# Side-chain swaps in a nanobody against a Hyphomicrobiales protein

The target was a Hyphomicrobiales protein annotated as RNA signal recognition particle, possibly a single domain of it.

Target sequence: MFISGWVVPVPTDKREEFKKWAEVSVAFFKENGAIDAVNGWGDYVPDGQLTSLPMAVKLQPGETVVFGWIVWPDKETNDRTMQAMMVDPRFGPEQNPMPADGKRIIFGGFSLLNRM

Starting nanobody, numbered sequentially along the chain: EVKLVESGGGLVQPGGSLRLSCAASGSDLSFYIEGWYRQTPGKQRDLVADIFSDGKINYGDSVKGRFTISRDNTKNTVYLQMNSLKPEDTAVYYCYGLDYSFSPYWGQGTQVTVSS

Here is the predicted structure of the unmutated complex.
Amino acid sequence: MFISGWVVPVPTDKREEFKKWAEVSVAFFKENGAIDAVNGWGDYVPDGQLTSLPMAVKLQPGETVVFGWIVWPDKETNDRTMQAMMVDPRFGPEQNPMPADGKRIIFGGFSLLNRM
Amino acid sequence: EVKLVESGGGLVQPGGSLRLSCAASGSDLSFYIEGWYRQTPGKQRDLVADIFSDGKINYGDSVKGRFTISRDNTKNTVYLQMNSLKPEDTAVYYCYGLDYSFSPYWGQGTQVTVSS
């Protein structure tokens, strides 16, 4: 299995906009073979001293940390799904902009170590 | 504002070569996927080649072995080297990118015409 993960700073007053934005992409991921796809709205996210999630995304006043991931059967399914996104009308120009600063998103792909 | 600008299209005889360039300008935006689609009138865009941020490269079946995609990160530019061109390669070639917020970017397109 393969995991895609992200952390993104979102304006706190745009929680519902972000939820609606995310539902479009989550539905698409599930249609294309994602095992699971989640976004978590920050509830208890420590500010840290040496490092933290807020530091990593340069969280600003009035923003909330969102943490999310997608579980895929394999990396090939993730890759095909992201390619298919380019030509899906739900993601055409001006159709579904993220209500947050996309330049501060951090993103990675991970090989599954364990699943319990 | 991020813009993708293609160059290098033109008229070429069968068996000839062209090199397309796609430059990204406007900001320091990171792309998950960058690549090329092509379109003939009345048809959907077809994947020609793309490159993922982890270095994975994909080619469409009809161009494999003849086309080579590459990226120069210092120039923020993606290249498509097209060798052994055939009349069926005649199309408008579109540069594209997908960022980590799932926003698609498309260039304006450059015409490639292969005829004797």
């Amino acid at each position: 299995m393969f995991i895609s993960g992200w952390v993104v700073p979102v304006p706190t007053d745009k929680r519902e906009e972000f939820k609606k934005w995310a539902e479009v992409s989550v539905a698409f991921f599930k249609e294309n073979g994602a095992i699971d796809a989640v976004n978590g709205w920050g509830d208890y996210v420590p500010d840290g001293q040496l490092t933290s999630l807020p530091m990593a995304v340069k969280l600003q006043p009035g923003e909330t940390v969102v943490f999310g991931w997608i579980v895929w059967p394999d990396k090939e399914t993730n890759d095909r799904t992201m390619q298919a996104m380019m030509v899906d009308p739900r993601f055409g120009p001006e159709q579904n902009p993220m209500p947050a600063d996309g330049k501060r998103i951090i993103f990675g792909g991970f090989s599954l170590l364990n699943r319990m | 504002e991020v813009k993708l600008v293609e160059s290098g299209g033109g008229l070429v005889q069968p068996g000839g070569s062209l090199r397309l360039s796609c430059a990204a300008s406007g900001s320091d935006l990171s792309f998950y996927i960058e690549g090329w689609y092509r379109q003939t009138p009345g048809k959907q865009r077809d994947l020609v080649a793309d490159i993922f941020s982890d270095g994975k490269i994909n080619y469409g079946d009809s161009v494999k072995g003849r086309f080579t995609i590459s990226r120069d990160n210092t120039k923020n530019t993606v290249y498509l080297q097209m060798n052994s061109l055939k009349p069926e390669d005649t199309a408008v070639y579109y540069c594209y990118g997908l960022d980590y917020s799932f926003s698609p970017y498309w260039g304006q397109g450059t015409q490639v015409t292969v005829s004797s």

All structures and binding effects here are computed predictions, not experimental findings.

Design 1. After swapping Ile33 to Leu and Ser101 to Ala, the binder was predicted to gain affinity over the starting design. In CDR1, Leu33 kept touching the target's Gln83 but let go of Met82. In CDR3, Ala101 lay against the target's Met98, as serine had. A methyl group may suit that greasy neighbor better than a hydroxyl, though neither swap was tested alone. This design became the incumbent, the base for further swaps.

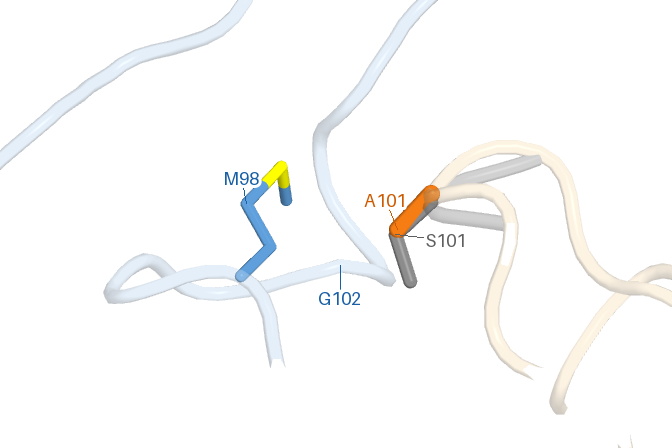
Ser101 to Ala beside target Met98 and Gly102, with the old side chain gray, the new one orange and target residues blue. In every panel, a dashed line is a polar contact in that particular model; the text follows the consensus of the predictions, so the two can differ.

Design 2. When Asp50 to Asn was introduced into the incumbent, predicted binding weakened. This CDR2 position hydrogen-bonded to the target's Gln83 either way. Nearby, however, the binder's Phe52 lost Gln83, and its Lys56 approached the like-charged target Lys75. The acid may have helped organize these neighbors, so Asp50 stayed.

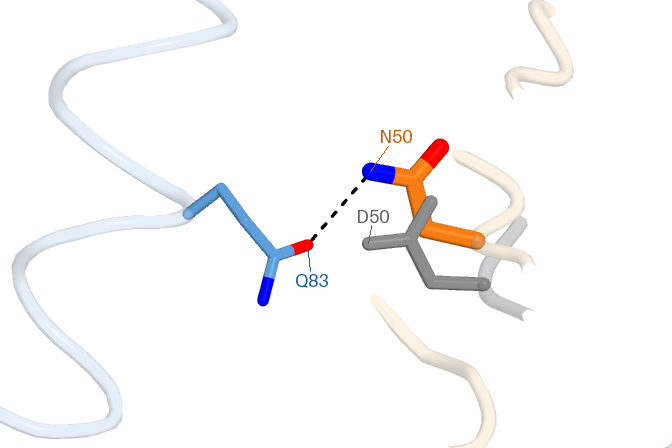
Asp50 to Asn beside target Gln83.

Design 3. Computed for Tyr32 to His with Leu33 to Thr: weaker binding. His32 still rested on the target's Met82 and Phe107 but lacked tyrosine's hydrogen bond to Asn78, while the smaller Thr33 no longer reached Gln83. These CDR1 losses apparently outweighed a new salt bridge from binder Asp28 to target Lys103.

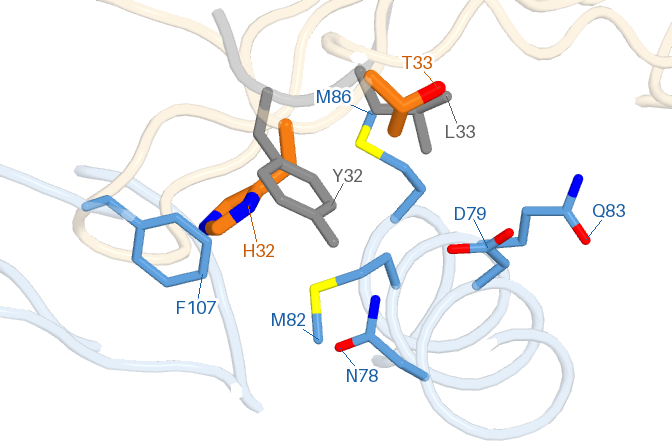
Tyr32 to His and Leu33 to Thr near target Asn78, Met82, Gln83 and Phe107.

Design 4. For the variant with Asn58 to Ile and Tyr105 to Pro, binding was expected to be far weaker than the incumbent's. Ile58 in CDR2 made firmer contact with the target's Gln83, while Pro105 in CDR3 lost a faint touch on Met86. The binder's Tyr32, Leu33 and Tyr37 also lost their respective target partners Phe107, Gln83 and Val87. Proline's rigid backbone may have disturbed the fit, but its effect was not isolated.

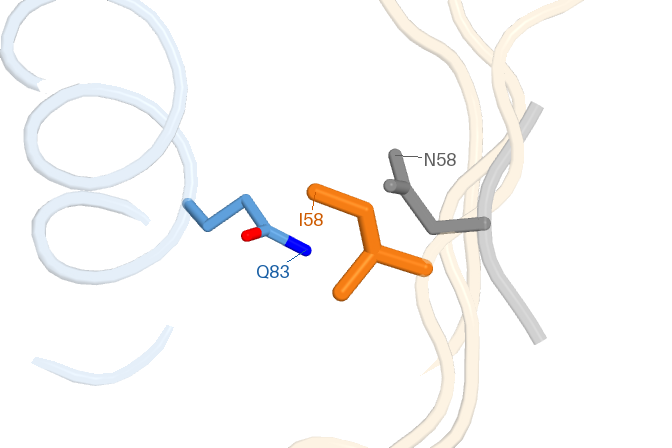
Asn58 to Ile beside target Gln83.

Design 5. Phe102 to Tyr probably left the binder holding the target less tightly. This CDR3 ring sat in a hydrophobic pocket lined by the target's Trp21, Phe29, Met82, Met85 and Phe107. Tyrosine lost Phe107 and gained no hydrogen bond, suggesting that its hydroxyl was buried without compensation in this pose. Phe102 was kept.

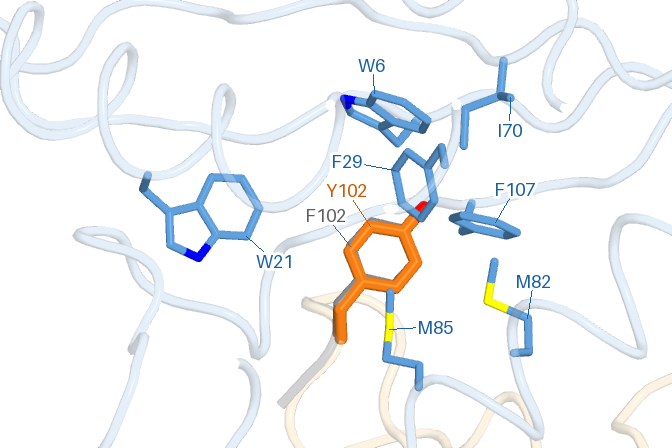
Phe102 to Tyr among target Trp21, Phe29, Met82, Met85 and Phe107.

Design 6. With Tyr32 to Arg, Leu33 to Ala, Phe52 to Glu and Gly97 to Tyr, the binder's engagement was likely to be severely impaired. Arg32 only grazed tyrosine's former partners, Ala33 and Glu52 lost steady contact, and Tyr97 added little. The binder shifted, breaking its CDR2 salt bridges to the target's Lys75 and Asp79. Repulsion between Glu52 and Asp79 was one plausible contributor.

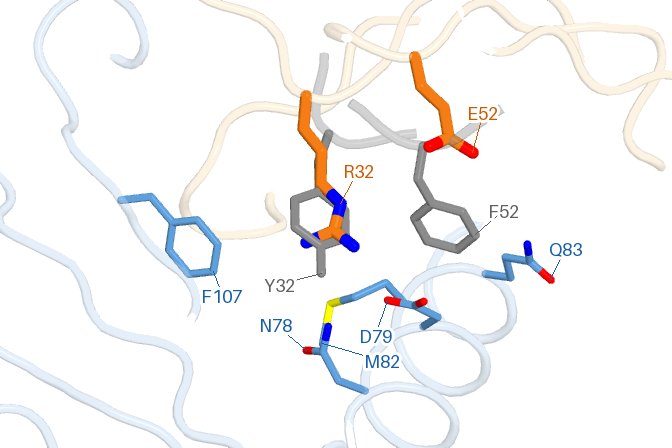
Tyr32 to Arg and Phe52 to Glu near target Asp79, Met82, Gln83 and Phe107.

Design 7. After Leu98 to Glu, the binder was predicted to suffer a large loss in affinity. Leucine in CDR3 had nestled among the target's helical Met82, Met85 and Met86, whereas the variant could not be placed reliably. Burying a carboxylate among methionines would strip away its water without offering a countercharge, a likely explanation.

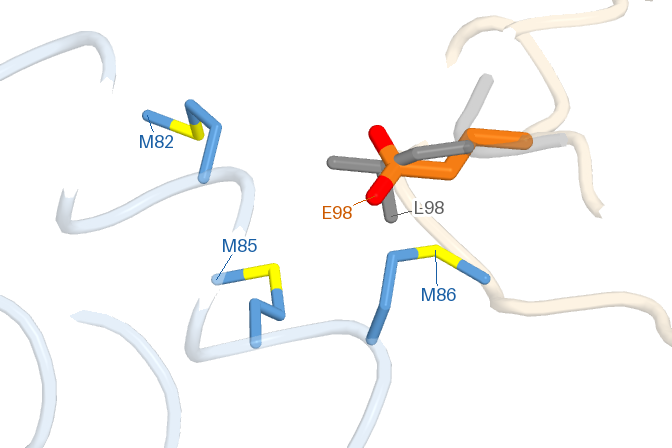
Leu98 to Glu, overlaid on the earlier pose, beside target Met82, Met85 and Met86.

Design 8. When Tyr96 to Ser, Leu98 to Gly, Phe102 to Tyr and Tyr105 to His were introduced together, modelled binding was essentially unchanged. Ser96, Gly98 and His105 had little or no hold on the target's methionines. The pose shifted, however, and Tyr102 now hydrogen-bonded to the target's Ser4, Trp72 and Asn78. Unlike in design 5, its hydroxyl had partners, which perhaps offset the lost packing. The incumbent stayed.

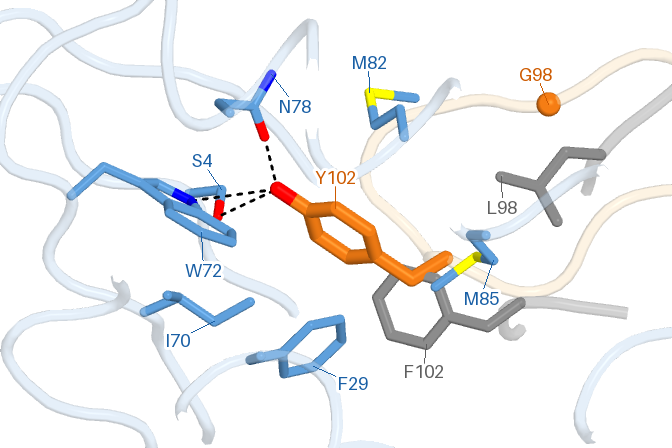
Phe102 to Tyr and Leu98 to Gly near target Ser4, Trp72, Asn78, Met82 and Met85.

Design 9. Computed for Phe52 to His, Gly97 to Arg, Leu98 to Val and Phe102 to Val: much weaker binding. No dependable pose emerged. The valines shrank side chains that had filled the target's methionine patch and aromatic pocket, and Arg97 brought bulk and charge near Met86. Any of these changes, or His52, could have contributed.

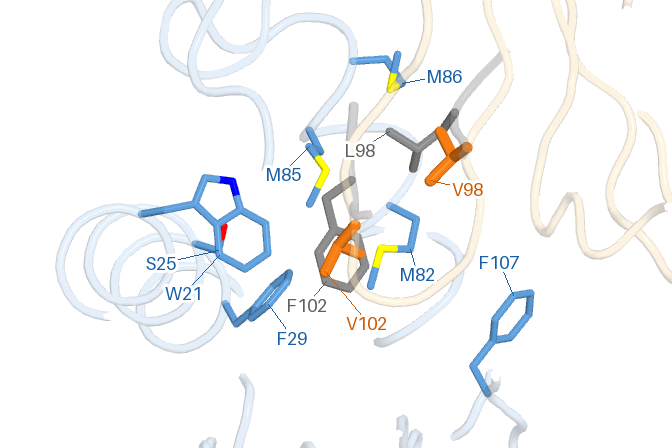
Phe102 to Val and Leu98 to Val near target Trp21, Phe29, Met82, Met85 and Met86.

Design 10. For the variant with Tyr32 to Lys, Tyr96 to Met, Tyr100 to Leu and Phe102 to Leu, expected binding fell far below the incumbent's. Its position on the target was uncertain. The replaced rings had covered the target's Met82, Met86, Phe107 and the pocket at Phe29. Removing them together plausibly cost too much close packing, though no single swap could be blamed.

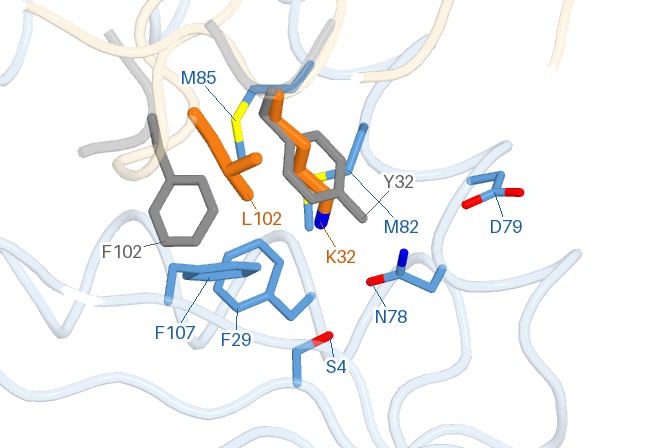
Phe102 to Leu and Tyr32 to Lys, overlaid on the earlier pose, near target Phe29, Asn78, Met82 and Phe107.

Design 11. Tyr100 to Trp probably loosened the binder's grip. Both CDR3 rings leaned on Phe107 in a target strand, so the larger indole found no additional partner. Binder Lys56 even gained a salt bridge to target Glu76, and the contacts did not explain the decline.

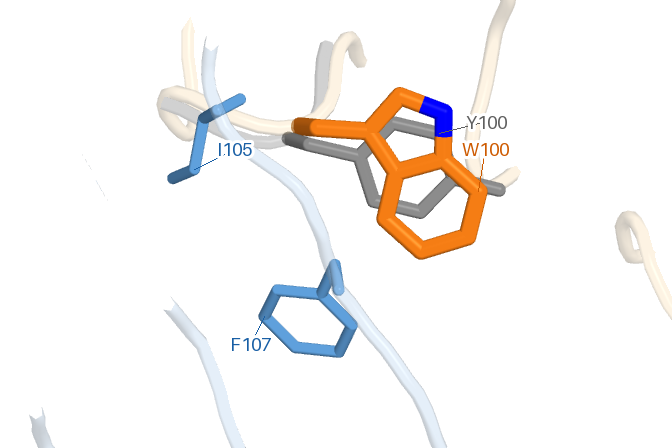
Tyr100 to Trp beside target Ile105 and Phe107.

Design 12. If the binder took on Leu98 to Trp, its engagement was predicted to be greatly impaired. The variant had no trustworthy placement. Tryptophan is hydrophobic but was probably too bulky for leucine's space among the target's Met82, Met85 and Met86. Together with design 7, this suggested limits on both size and charge.

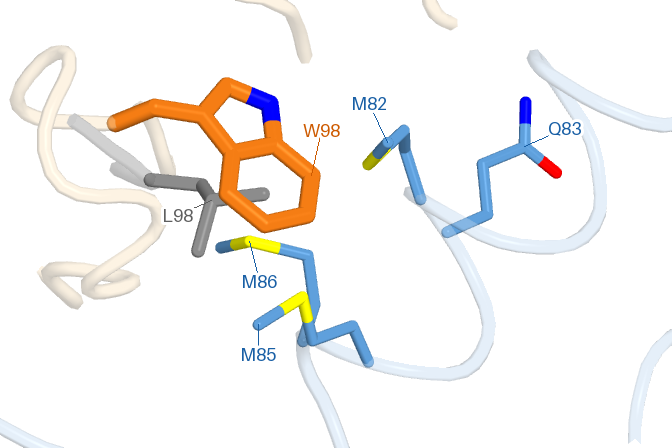
Leu98 to Trp beside target Met82, Gln83, Met85 and Met86.

Design 13. After Gly97 to Asn, the binder showed predicted parity in affinity with the incumbent. Both residues merely brushed the target's Met86, so this CDR3 position seemed to have room for a small polar group but little to gain from one. The swap was not carried forward.

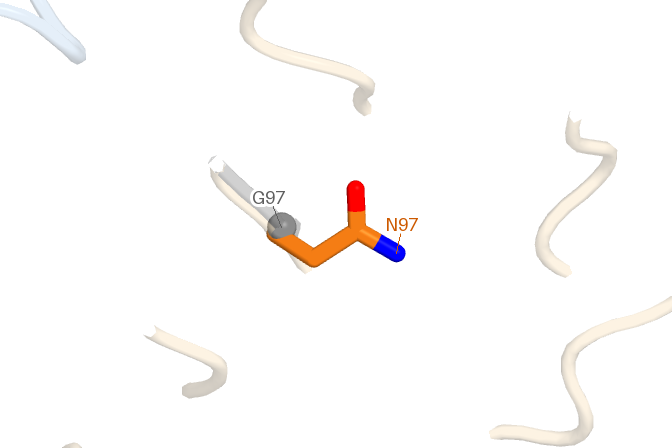
Gly97 to Asn, with no target residue close enough to be drawn.

Design 14. When Phe52 to Arg was introduced, computed binding weakened sharply. Arginine formed a salt bridge with the target's Asp79 but gave up the ring's packing against Asp79 and Gln83. The bridge from binder Asp54 to target Lys75 also disappeared. An exposed charge pair was apparently a poor trade for a well-seated ring.

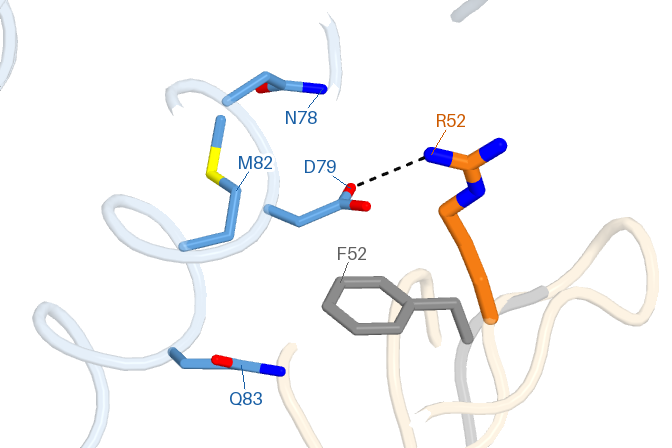
Phe52 to Arg near target Asn78, Asp79, Met82 and Gln83.

Design 15. Computed for Tyr32 to Ile, Asn58 to Thr, Tyr100 to Phe and Ser103 to Thr: tighter binding. Ile32 kept the target's Phe107 while releasing Asn78 and Met82. Thr58 gained a hydrogen bond to Gln83, and Phe100 spread from Phe107 onto the target's Ile105 and Ile106, a nonpolar surface suited to a plain ring. Thr103, like serine, made no steady contact here. The credit could not be divided, and all four swaps entered the new incumbent.

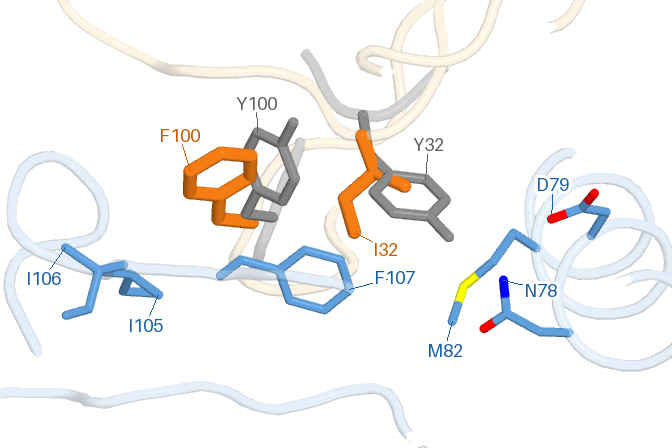
Tyr32 to Ile and Tyr100 to Phe near target Asn78, Met82, Ile105, Ile106 and Phe107.

Design 16. For the Tyr96 to Thr variant, binding was expected to be stronger than the incumbent's. Threonine still touched the target's Met86, and the binder's framework Trp106 gained a hydrogen bond to that methionine's backbone. The compact side chain probably let Trp106 settle into place. This design became the incumbent.

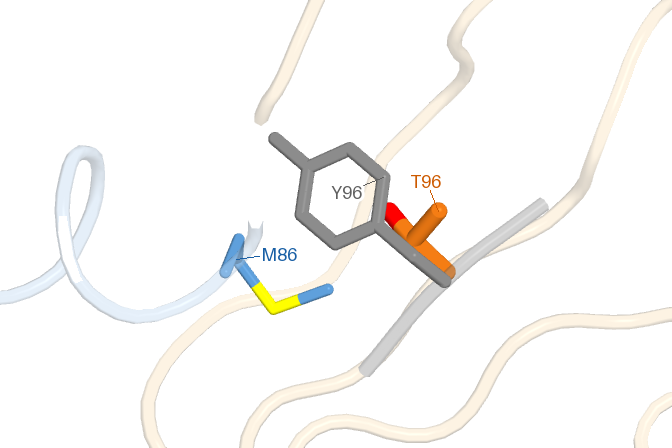
Tyr96 to Thr beside target Met86.

Design 17. Asp28 to Thr, Ser53 to Ala, Thr96 to Tyr and Phe100 to Leu together probably left the binder less tightly bound. Thr28 nearly lost the target's Lys103, Leu100 lost Ile106, and position 53 remained out of steady contact. Tyr96 still met Met86 but reversed the favorable swap of design 16. The cost may have been shared, and none was kept.

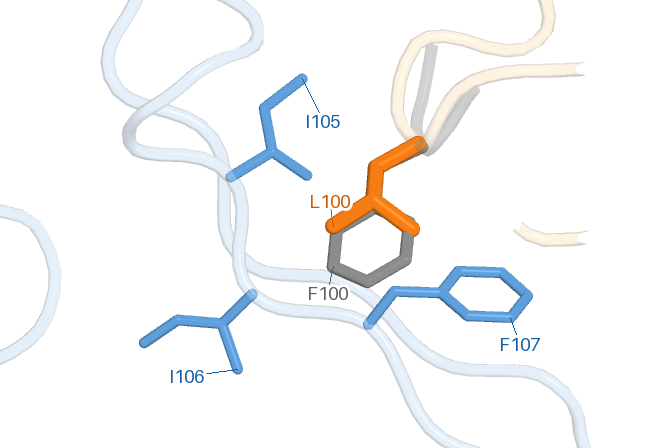
Phe100 to Leu beside target Ile105, Ile106 and Phe107.

Design 18. With Thr96 to Gln and Phe100 to Tyr, the binder's engagement was likely to be heavily impaired. Gln96 still touched the target's Met86, but binder Trp106 lost its hydrogen bond to that backbone, and Tyr100 no longer reached target Ile106. Both losses undid contacts gained in designs 15 and 16, though their separate costs were unknown.

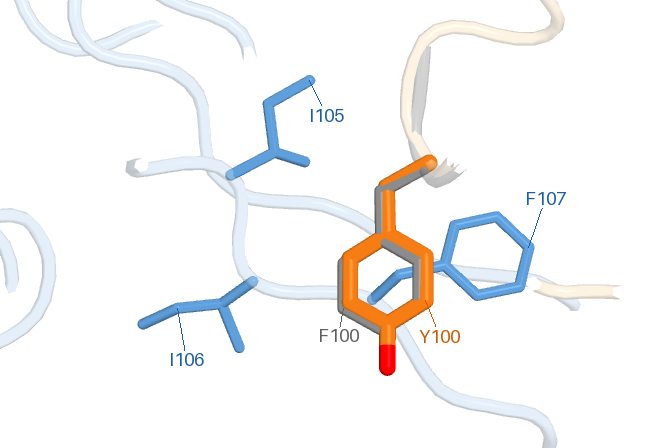
Phe100 to Tyr beside target Ile105, Ile106 and Phe107.

Design 19. After Gly97 to Asp, predicted affinity matched the incumbent's. Aspartate only skimmed the target's Met86, and small contact gains and losses elsewhere seemed to cancel. A charge was thus tolerated here, right beside position 98, where one had not been. The incumbent stayed.

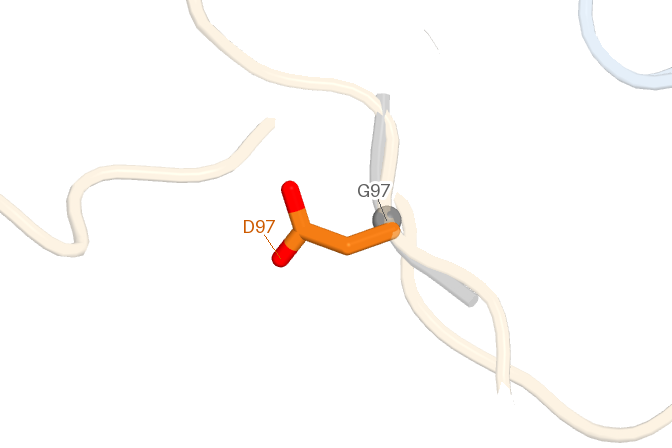
Gly97 to Asp, with no target residue close enough to be drawn.

Design 16 was the best overall, with a confidently modelled interface and far better predicted binding than the start. It carried Ile32, Leu33, Thr58, Thr96, Phe100, Ala101 and Thr103.

Final sequence: EVKLVESGGGLVQPGGSLRLSCAASGSDLSFILEGWYRQTPGKQRDLVADIFSDGKITYGDSVKGRFTISRDNTKNTVYLQMNSLKPEDTAVYYCTGLDFAFTPYWGQGTQVTVSS

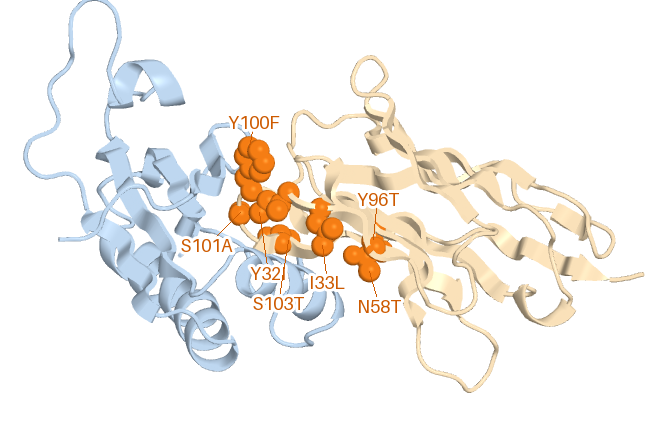
The final complex, with the target pale blue, the binder pale orange and side chains that differ from the start as orange spheres.

For this target, the predictions favored a hydrophobic CDR3 fitted closely to the helical Met82, Met85 and Met86 and the pocket at Phe29. On the binder, that meant a medium aliphatic Leu98, an aromatic Phe102 and a compact Thr96, with Trp106 bonding to the target's backbone. The target's Ile105, Ile106 and Phe107 were best covered in designs carrying binder Phe100, with Ile32 alongside.

At the polar edge, the predictions favored binder Asp50 and Thr58 hydrogen-bonding to target Gln83, with Leu33 and the Phe52 ring against it. Binder Asp54 paired with target Lys75, and binder Lys56 with target Glu76 and Asp79.

The models disfavored glutamate or tryptophan at binder position 98, an unpartnered hydroxyl at 102, tryptophan at 100, neutralizing Asp50 and trading Phe52 for a charge. Position 97 accepted small polar residues without predicted benefit.